The target is a Clp R domain-containing protein, of which the sequence here may be a single domain.

Target sequence: MFERFTDDARQVVGQAGREAAQLRHGQIGTEHLLLAVVAMPHDPSAAVLVEAGLDHAAVRRAVRRLLGGADDAEALAAIGVDLDAVREAVESAFGEGALDAPAEGQESRRRGWFRADAKGGRVPFTPRAKKVLELSLRESLRLKSGRIGVGHLLLGVVREGEGLGARIIADHGLDFAALRRAVDATLS

Its site joins the first residues of the chain to neighbouring helices and loops, and mixes nonpolar side chains with arginine, lysine and glutamate. The binder is a helical miniprotein of 63 residues.

Starting design: DEKEKKELIKILQELLEDAAEEEKNNGGGSEDDEYLFEQLVDIAKSIAGDSEEFEEFLRRLRR

Folding the sequences together gives this model.
């Protein structure tokens, strides 16, 4: 199914959902797509990031630092504040004043999983994460690739440019133009 | 631009038709494939807007 997508690209989309669930986040953002990409370090395109020091552990630490722990999300939800609104505020104000990950007890992490109830982690994509998927299709057209691979998804994150996925890459000190050229080379 | 938009809609329609036909013949895909299908439908709707042509495509797809 979806033969235009490579097997690994299809896995990135599903893995992003699993990454969000493991962090007890209520939506799949561009940061979770980035996590899923670097979860495949043997993919030539993902290897560009991993060899530059943005492996899965590093990206996951950056995500937790920016969005905080699941207890902040639960506390906000209990008073009617949506974590998606928090994510948008963090993305708008990124740099200074980004949320730190709180040190919370294990009990509070279970409260954040209410969106992963009986179905287990099936959460929606944010608008920016959907834009990443659209842009990956446009990148396959630009490169005349015929298929959408992990590298096109990564190029989608970079081209989207405003979400936490792109900000994590930028904060690591990677130049987007150089990164695009390196990833393009893996897809030719 | 409008040319790229039309090309993208065509690719999305092809992807969705292929997935729907395979589901009909083989009884559905993996959880990852189901997730991707949902996102591709949303993306196609976002690009096509309120297009009557696209809404008719969705009706045909569900037959």
């Amino acid at each position: 199914m979806f033969e235009r997508f490579t097997d690994d690209a299809r896995q990135v989309v599903g893995q992003a959902g699993r990454e969000a669930a493991q962090l007890r986040h209520g939506q799949i953002g561009t940061e979770h797509l980035l996590l899923a990409v670097v979860a495949m370090p043997h993919d030539p395109s993902a290897a560009v990031l991993v060899e530059a020091g943005l492996d899965h552990a590093a990206v996951r630490r950056a995500v937790r630092r920016l969005l905080g722990g699941a207890d902040d999300a639960e506390a906000l939800a209990a008073i009617g504040v949506d974590l998606d609104a928090v994510r948008e505020a963090v993305e708008s104000a990124f740099g200074e004043g980004a949320l730190d990950a709180p040190a919370e007890g294990q009990e509070s992490r279970r409260r954040g999983w209410f969106r992963a109830d009986a179905k287990g982690g099936r959460v929606p994509f944010t608008p920016r994460a959907k834009k990443v998927l659209e842009l990956s299709l446009r990148e396959s057209l630009r490169l005349k690739s015929g298929r959408i691979g992990v590298g096109h998804l990564l190029l989608g994150v970079v081209r989207e440019g405003e979400g936490l996925g792109a900000r994590i890459i930028a904060d690591h000190g990677l130049d987007f133009a150089a990164l695009r050229r390196a990833v393009d080379a893996t897809l030719s | 631009d409008e040319k790229e938009k039309k090309e993208l809609i065509k690719i999305l329609q092809e992807l969705l038709e292929d997935a729907a036909e395979e589901e009909k013949n083989n009884g559905g895909g993996s959880e990852d494939d189901e997730y991707l299908f949902e996102q591709l439908v949303d993306i196609a709707k976002s690009i096509a807007g309120d297009s009557e042509e696209f809404e008719e495509f969705l009706r045909r797809l569900r037959r």

At the outset, binder helix 1 runs from the target's R138 and L141, past L137, to its F5, F2 and M1. Helix 2 reaches from the target's R18 and R10 across F125 to L133 and E134. All structures and effects on binding described here are computed, not measured. Each candidate is made from the working design, the best so far, and compared with it.

The first candidate, L40->Q with I43->M, is predicted to be strongly destabilizing for binding. In helix 2, binder L40 rests on the target's F2 and F5, and I43 on its L133 and E134. After the edits the binder cannot be placed reliably. A polar amide among aromatic rings is a plausible cause, although the flexible methionine may share the blame. The starting design stays.

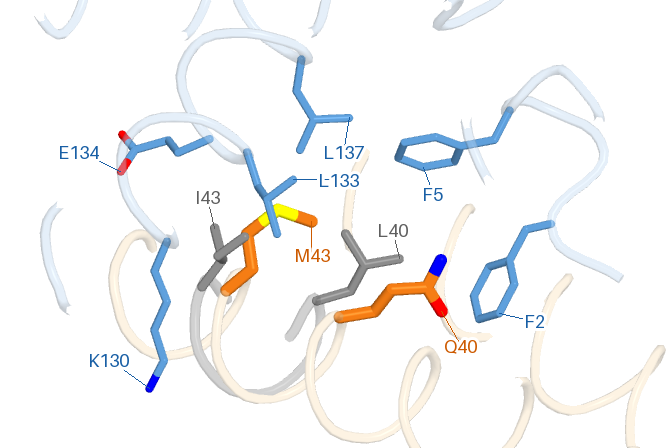
L40->Q and I43->M laid onto the earlier design's pose near target F2, F5, L133 and E134, with old side chains gray, new ones orange and target residues blue. Here and below, any dashes link polar atoms that lie close in one sampled model; the text follows the consensus of the predictions, so the two can differ.

Against the working design, E23->A likely ties on predicted binding. Glutamate and alanine alike only graze the target's M1 from helix 1, so the charge seems to contribute little. The edit is not kept.

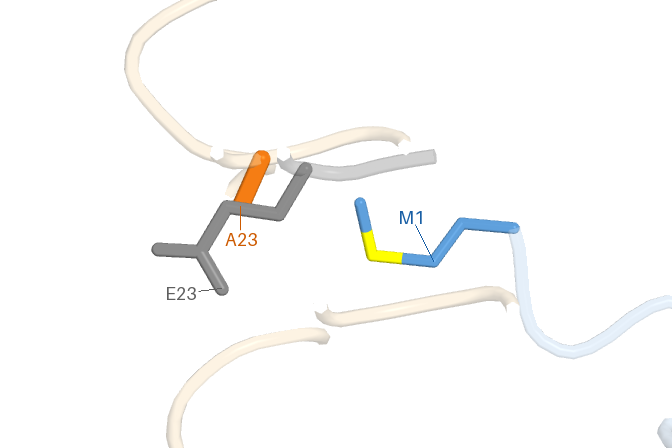
E23->A beside target M1.

With L8->D and D33->Y, the binder is predicted to hold the target far less firmly. Binder L8, in helix 1, lies against the target's L137 and R138. Binder D33, in helix 2, touches the target's M1 and F2 and forms a salt bridge with R10. The candidate has no dependable placement and is dropped. It puts a charge on a nonpolar contact and removes one from an ion pair, and either could be costly.

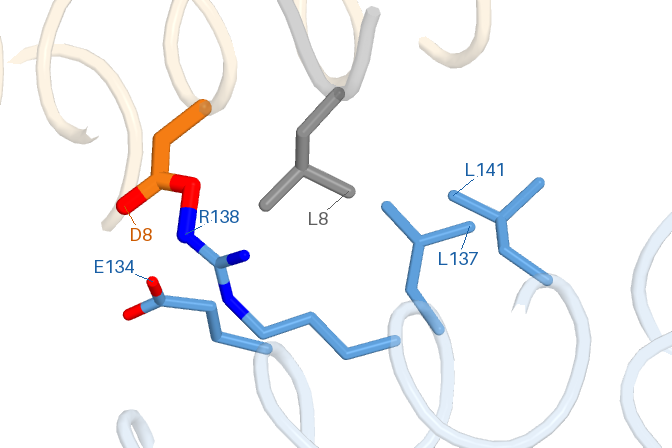
L8->D near target L137, R138 and L141.

Judged against the working design, the predicted hold of the L40->F candidate is looser. The ring keeps the leucine's contacts with target F2 and F5 and also reaches L133 and L137. However, binder L36 loses target F5, and binder D42 no longer lies against target K130. The extra bulk appears to gain its contacts at the neighbours' expense, and leucine stays.

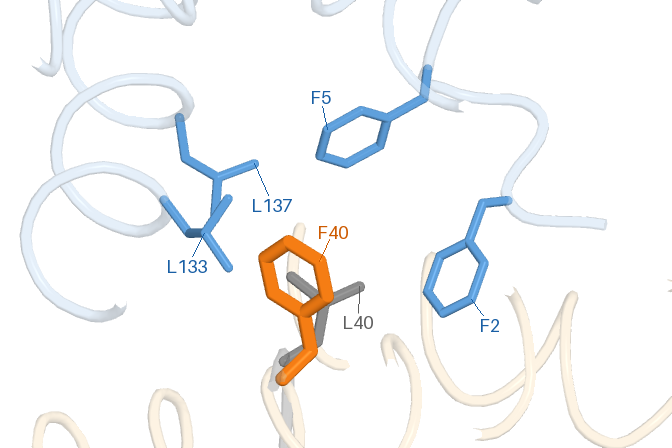
L40->F among target F2, F5, L133 and L137.

The edit E22->K is computed to be neutral for binding. In helix 1, the glutamate touches the target's M1 and hydrogen-bonds to its backbone. Lysine keeps the touch but replaces the hydrogen bond with a salt bridge to target E3. One polar interaction seems to pay for the other, and the working design is unchanged.

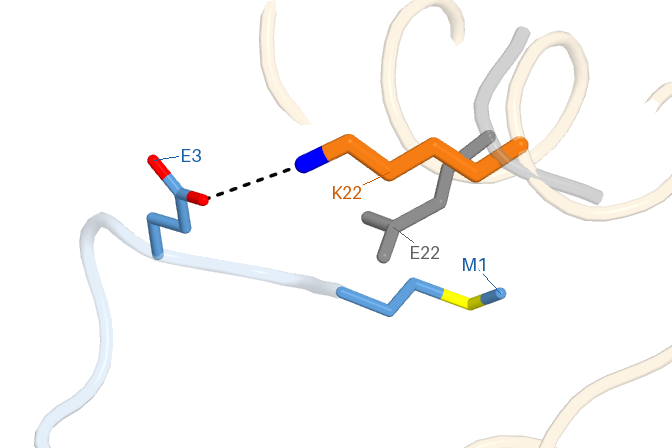
E22->K beside target M1 and E3.

Against the working design, L15->I likely wins on predicted binding. From helix 1, leucine meets the target's R4 and F5, whereas isoleucine meets R4 and F2. The two are equal in size, so branching nearer the backbone may simply fit this stretch of the target better. The candidate becomes the working design.

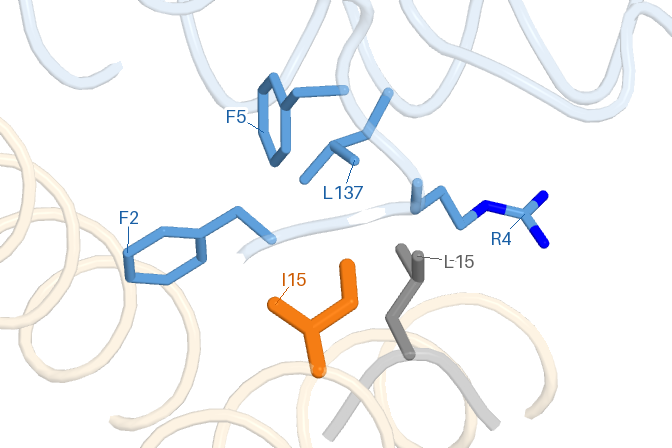
L15->I near target F2, R4 and F5.

With L36->I, the binder is expected to hold the target less firmly. In helix 2, leucine touches the target's F2, F5 and V13, and isoleucine keeps F2 and V13 but lets go of F5. Losing that aromatic partner probably accounts for the setback. L36 is retained.

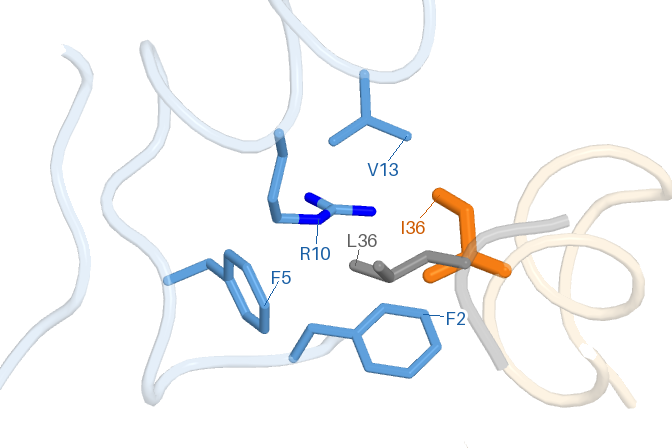
L36->I near target F2, F5 and V13.

The modelled hold of the D33->R candidate is far looser than the working design's. Arginine touches the target's M1 and F2 just as aspartate does, so the contacts alone do not explain the loss, but the binder shifts on the target. A long cation near target R10 could be repelled where a short anion is welcome. The edit is rejected.

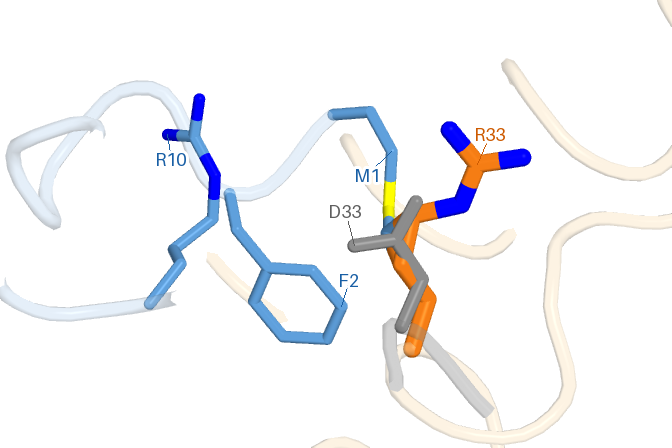
D33->R near target M1, F2 and R10.

The pairing of L8->H and L61->W is predicted to destabilize binding severely. Binder L8 had rested on target L137 and R138, while L61, in helix 3, has no lasting contact with the target. No reliable complex emerges, and both edits are discarded. A polar ring at position 8 is the more direct suspect, though tryptophan could disturb the binder's own fold.

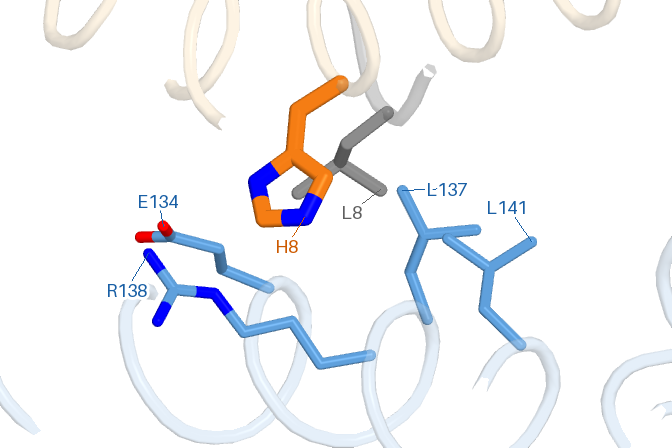
L8->H near target L137, R138 and L141.

Set against the working design, D33->L with R63->Q likely loses on predicted binding. Leucine gives up the aspartate's contacts with target M1 and F2 and merely brushes R10, while the binder's terminal position 63 stays clear of the target in both forms. The binder moves: its E22 leaves target M1 for a salt bridge with R10, and its L36 loses target F2. Position 33 is the likelier source of the trouble, and neither edit is kept.

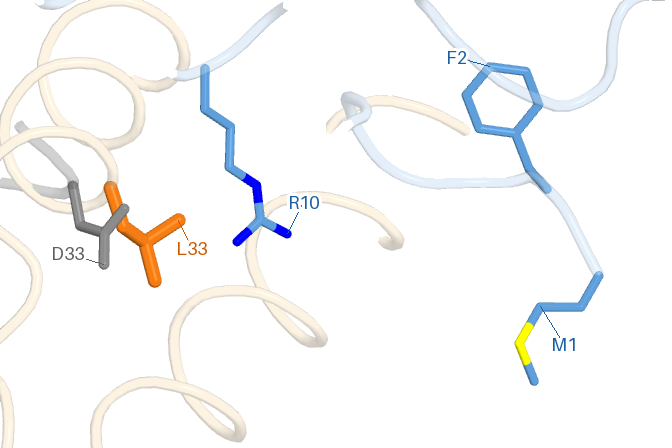
D33->L near target M1, F2 and R10.

With A19->F and Y35->F, the binder is predicted to hold the target more firmly. In helix 1, A19 touched the target's M1 and F2, and the new ring lies against R10 instead. In helix 2, F35 gives up the tyrosine's hydrogen bond to the backbone of target V123, keeps I28, R122 and F125, and adds V13.

The binder also resettles. Its I15 leaves target F2, its D33 leaves target M1, and its E22 trades the hydrogen bond to M1 for a salt bridge with target R10. Aromatic rings sit well against arginine and nonpolar side chains, so either edit could help, and the credit cannot be divided. Both enter the working design.

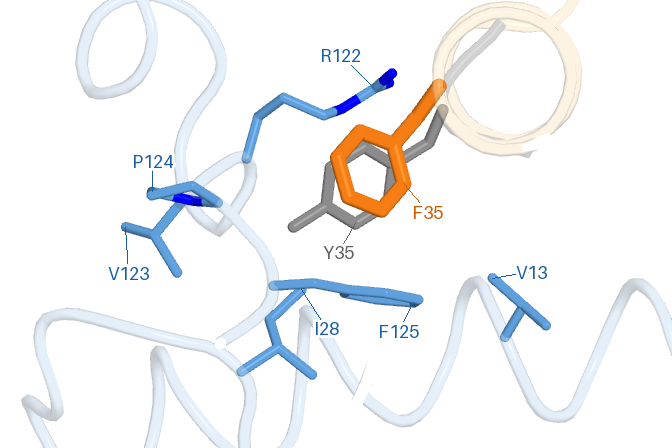
Y35->F among target V13, I28, R122, V123 and F125.

Judged against that design, the candidate with I11->L and E31->P has a firmer predicted hold. Binder I11, in helix 1, by now touches only the target's R4, whereas leucine reaches a nonpolar cluster of L137, L141 and I148. Binder D18 gains a salt bridge with target R4 and a hydrogen bond to its backbone. At position 31, glutamate skims target K119 and R122, and proline only R122. Leucine may fill the cluster better, and proline may steady the start of helix 2, but neither is tested alone. Both are carried forward.

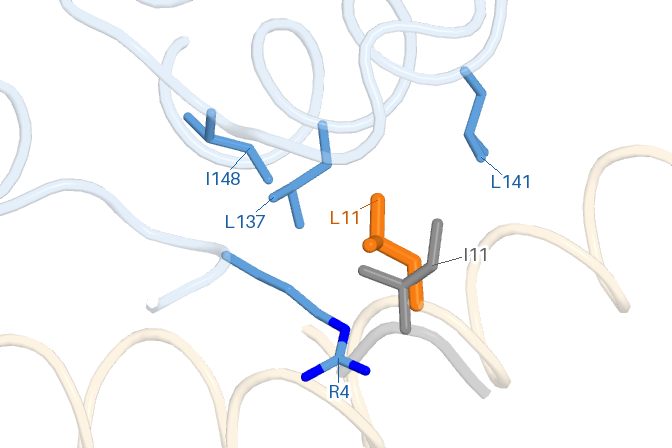
I11->L near target R4, L137, L141 and I148.

The edit L11->S is computed to be destabilizing for binding. Serine still meets target L137 but loses L141 and I148. Along helix 1, binder L8 loses target L141, and binder E14 exchanges its salt bridge with target R4 for contact with F2. Binder I15 picks up target E3 and L137, apparently without making up the loss. A small polar residue seems unable to fill the cluster, so L11 stays.

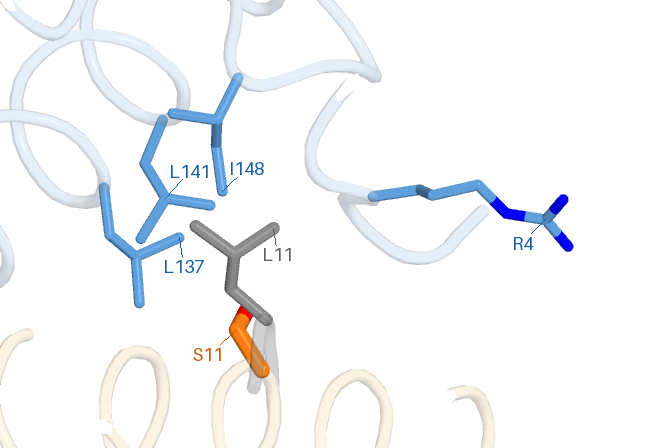
L11->S near target L137, L141 and I148.

Against the working design, L8->G with D32->F likely loses on predicted binding, and by a wide margin. Binder L8 now lies against target L137, R138 and L141, whereas glycine scarcely reaches the two leucines. In helix 2, F32 stays beside target G14 but cannot make the aspartate's salt bridges with R18 and R122. As the binder shifts, its L11 slips from target L141 and I148, and its D33 loses a salt bridge with target R10. Both helices give up apparent anchors, so neither edit can be singled out, and both are dropped.

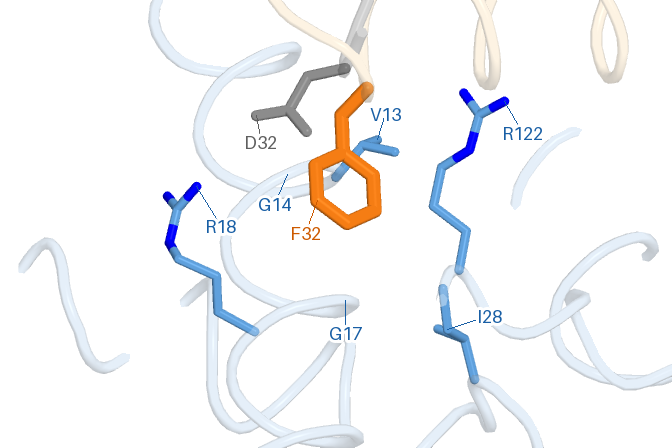
D32->F near target G14, R18 and R122.

With E34->L, the binder is expected to hold the target about as firmly. Neither side chain makes a persistent contact from this position in helix 2, which probably explains the indifference. The glutamate remains.

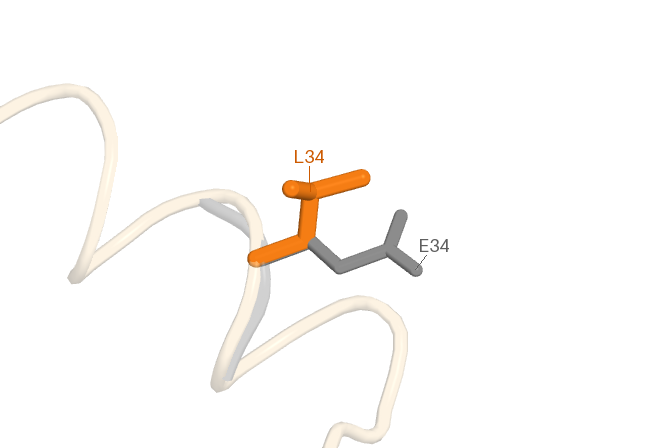
E34->L, with no target residue close enough to be drawn.

Next to the working design, the predicted hold of the candidate with L11->I and L36->I is neither firmer nor looser. I11 keeps target L141 but loses L137 and I148. I36 loses target L133, although this time it keeps F5, along with R10 and V13. Binder D42 gains contact with target K130. The contacts do not readily explain the tie, which cautions against treating either leucine as indispensable: the cost of a swap may depend on the surrounding residues. The working design stands.

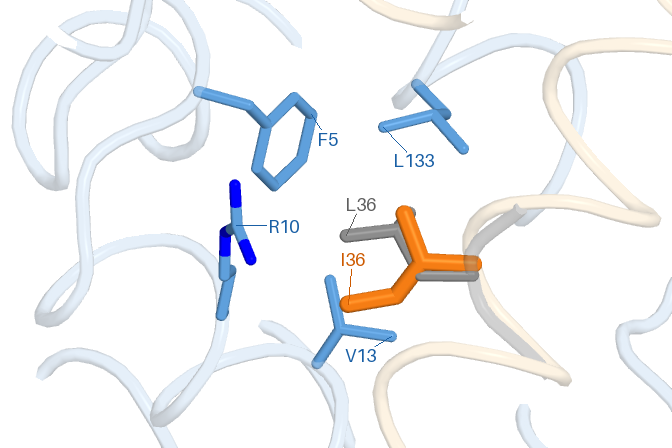
L36->I among target F5, R10, V13 and L133.

The combination of E34->L and R62->Y is predicted to be neutral for binding. Position 34 and position 62, in helix 3, remain out of steady reach of the target. Binder Q39 loses its contact with target F125, at no evident cost. Neither edit is adopted.

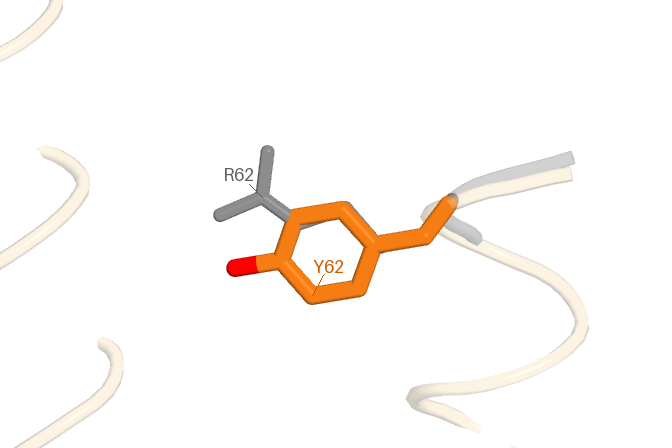
R62->Y, with no target residue near enough to be shown.

Against the working design, L8->W likely loses heavily on predicted binding. Tryptophan keeps target R138 and L141 but exchanges L137 for E134. Binder I15 gains target L137, while binder L11 loses target I148. The large ring probably fits too poorly to let helix 1 sit as before. Because this edit comes alone, it ties a loss directly to position 8, and leucine is retained.

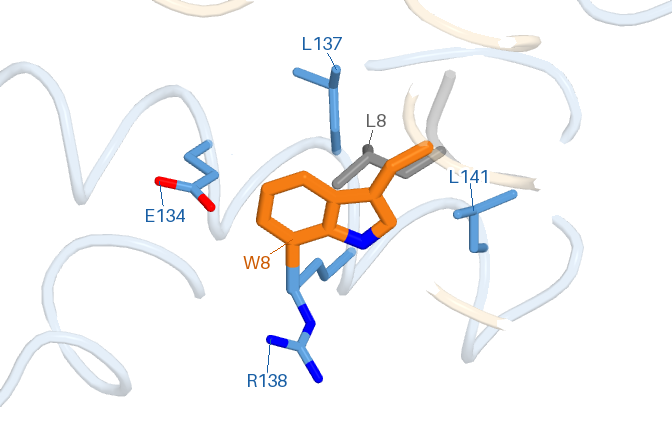
L8->W near target E134, L137, R138 and L141.

The best design overall carries L15->I, A19->F, Y35->F, I11->L and E31->P. It is predicted to bind far better than the starting design, and its interface is modelled with confidence.

Final design: DEKEKKELIKLLQEILEDFAEEEKNNGGGSPDDEFLFEQLVDIAKSIAGDSEEFEEFLRRLRR

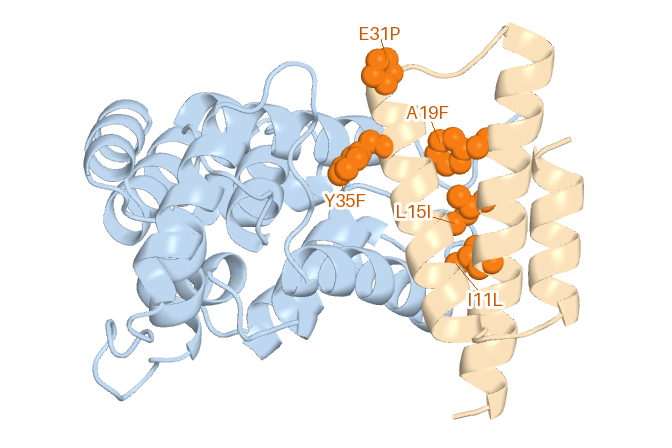
The whole final complex, with the target pale blue, the binder pale orange and side chains that differ from the start as orange spheres.

On this target, the predictions favor a core of medium-sized aliphatic side chains. In binder helix 1, that means leucines at 8 and 11 against the target's patch around L137 and L141, and isoleucine at 15 by target R4 and F5. In helix 2, it means leucines at 36 and 40 over target F5 and L133, with I43 alongside. Isoleucines at 11 and 36 are tolerated together. Phenylalanines at binder 19 and 35 are favored as a pair, the first against target R10 and the second among V13, I28, R122 and F125.

Around this core, the modelled interface sets acidic residues against the target's positive charges. Binder E4 pairs with target R138, E14 and D18 with R4, E22 and D33 with R10, D32 with R18 and R122, and D42 with K130. Of these, the case for keeping aspartate at 33 is the best supported.

The predictions argue against bulky rings at binder 8 and 40, serine at 11 and arginine at 33. Polar residues at 8 or 40, glycine at 8 and loss of the acid at 32 also look unfavorable, though each appears only alongside another edit. Binder positions 23, 34 and 62, which have little or no contact with the target, show no predicted gain from the edits tried.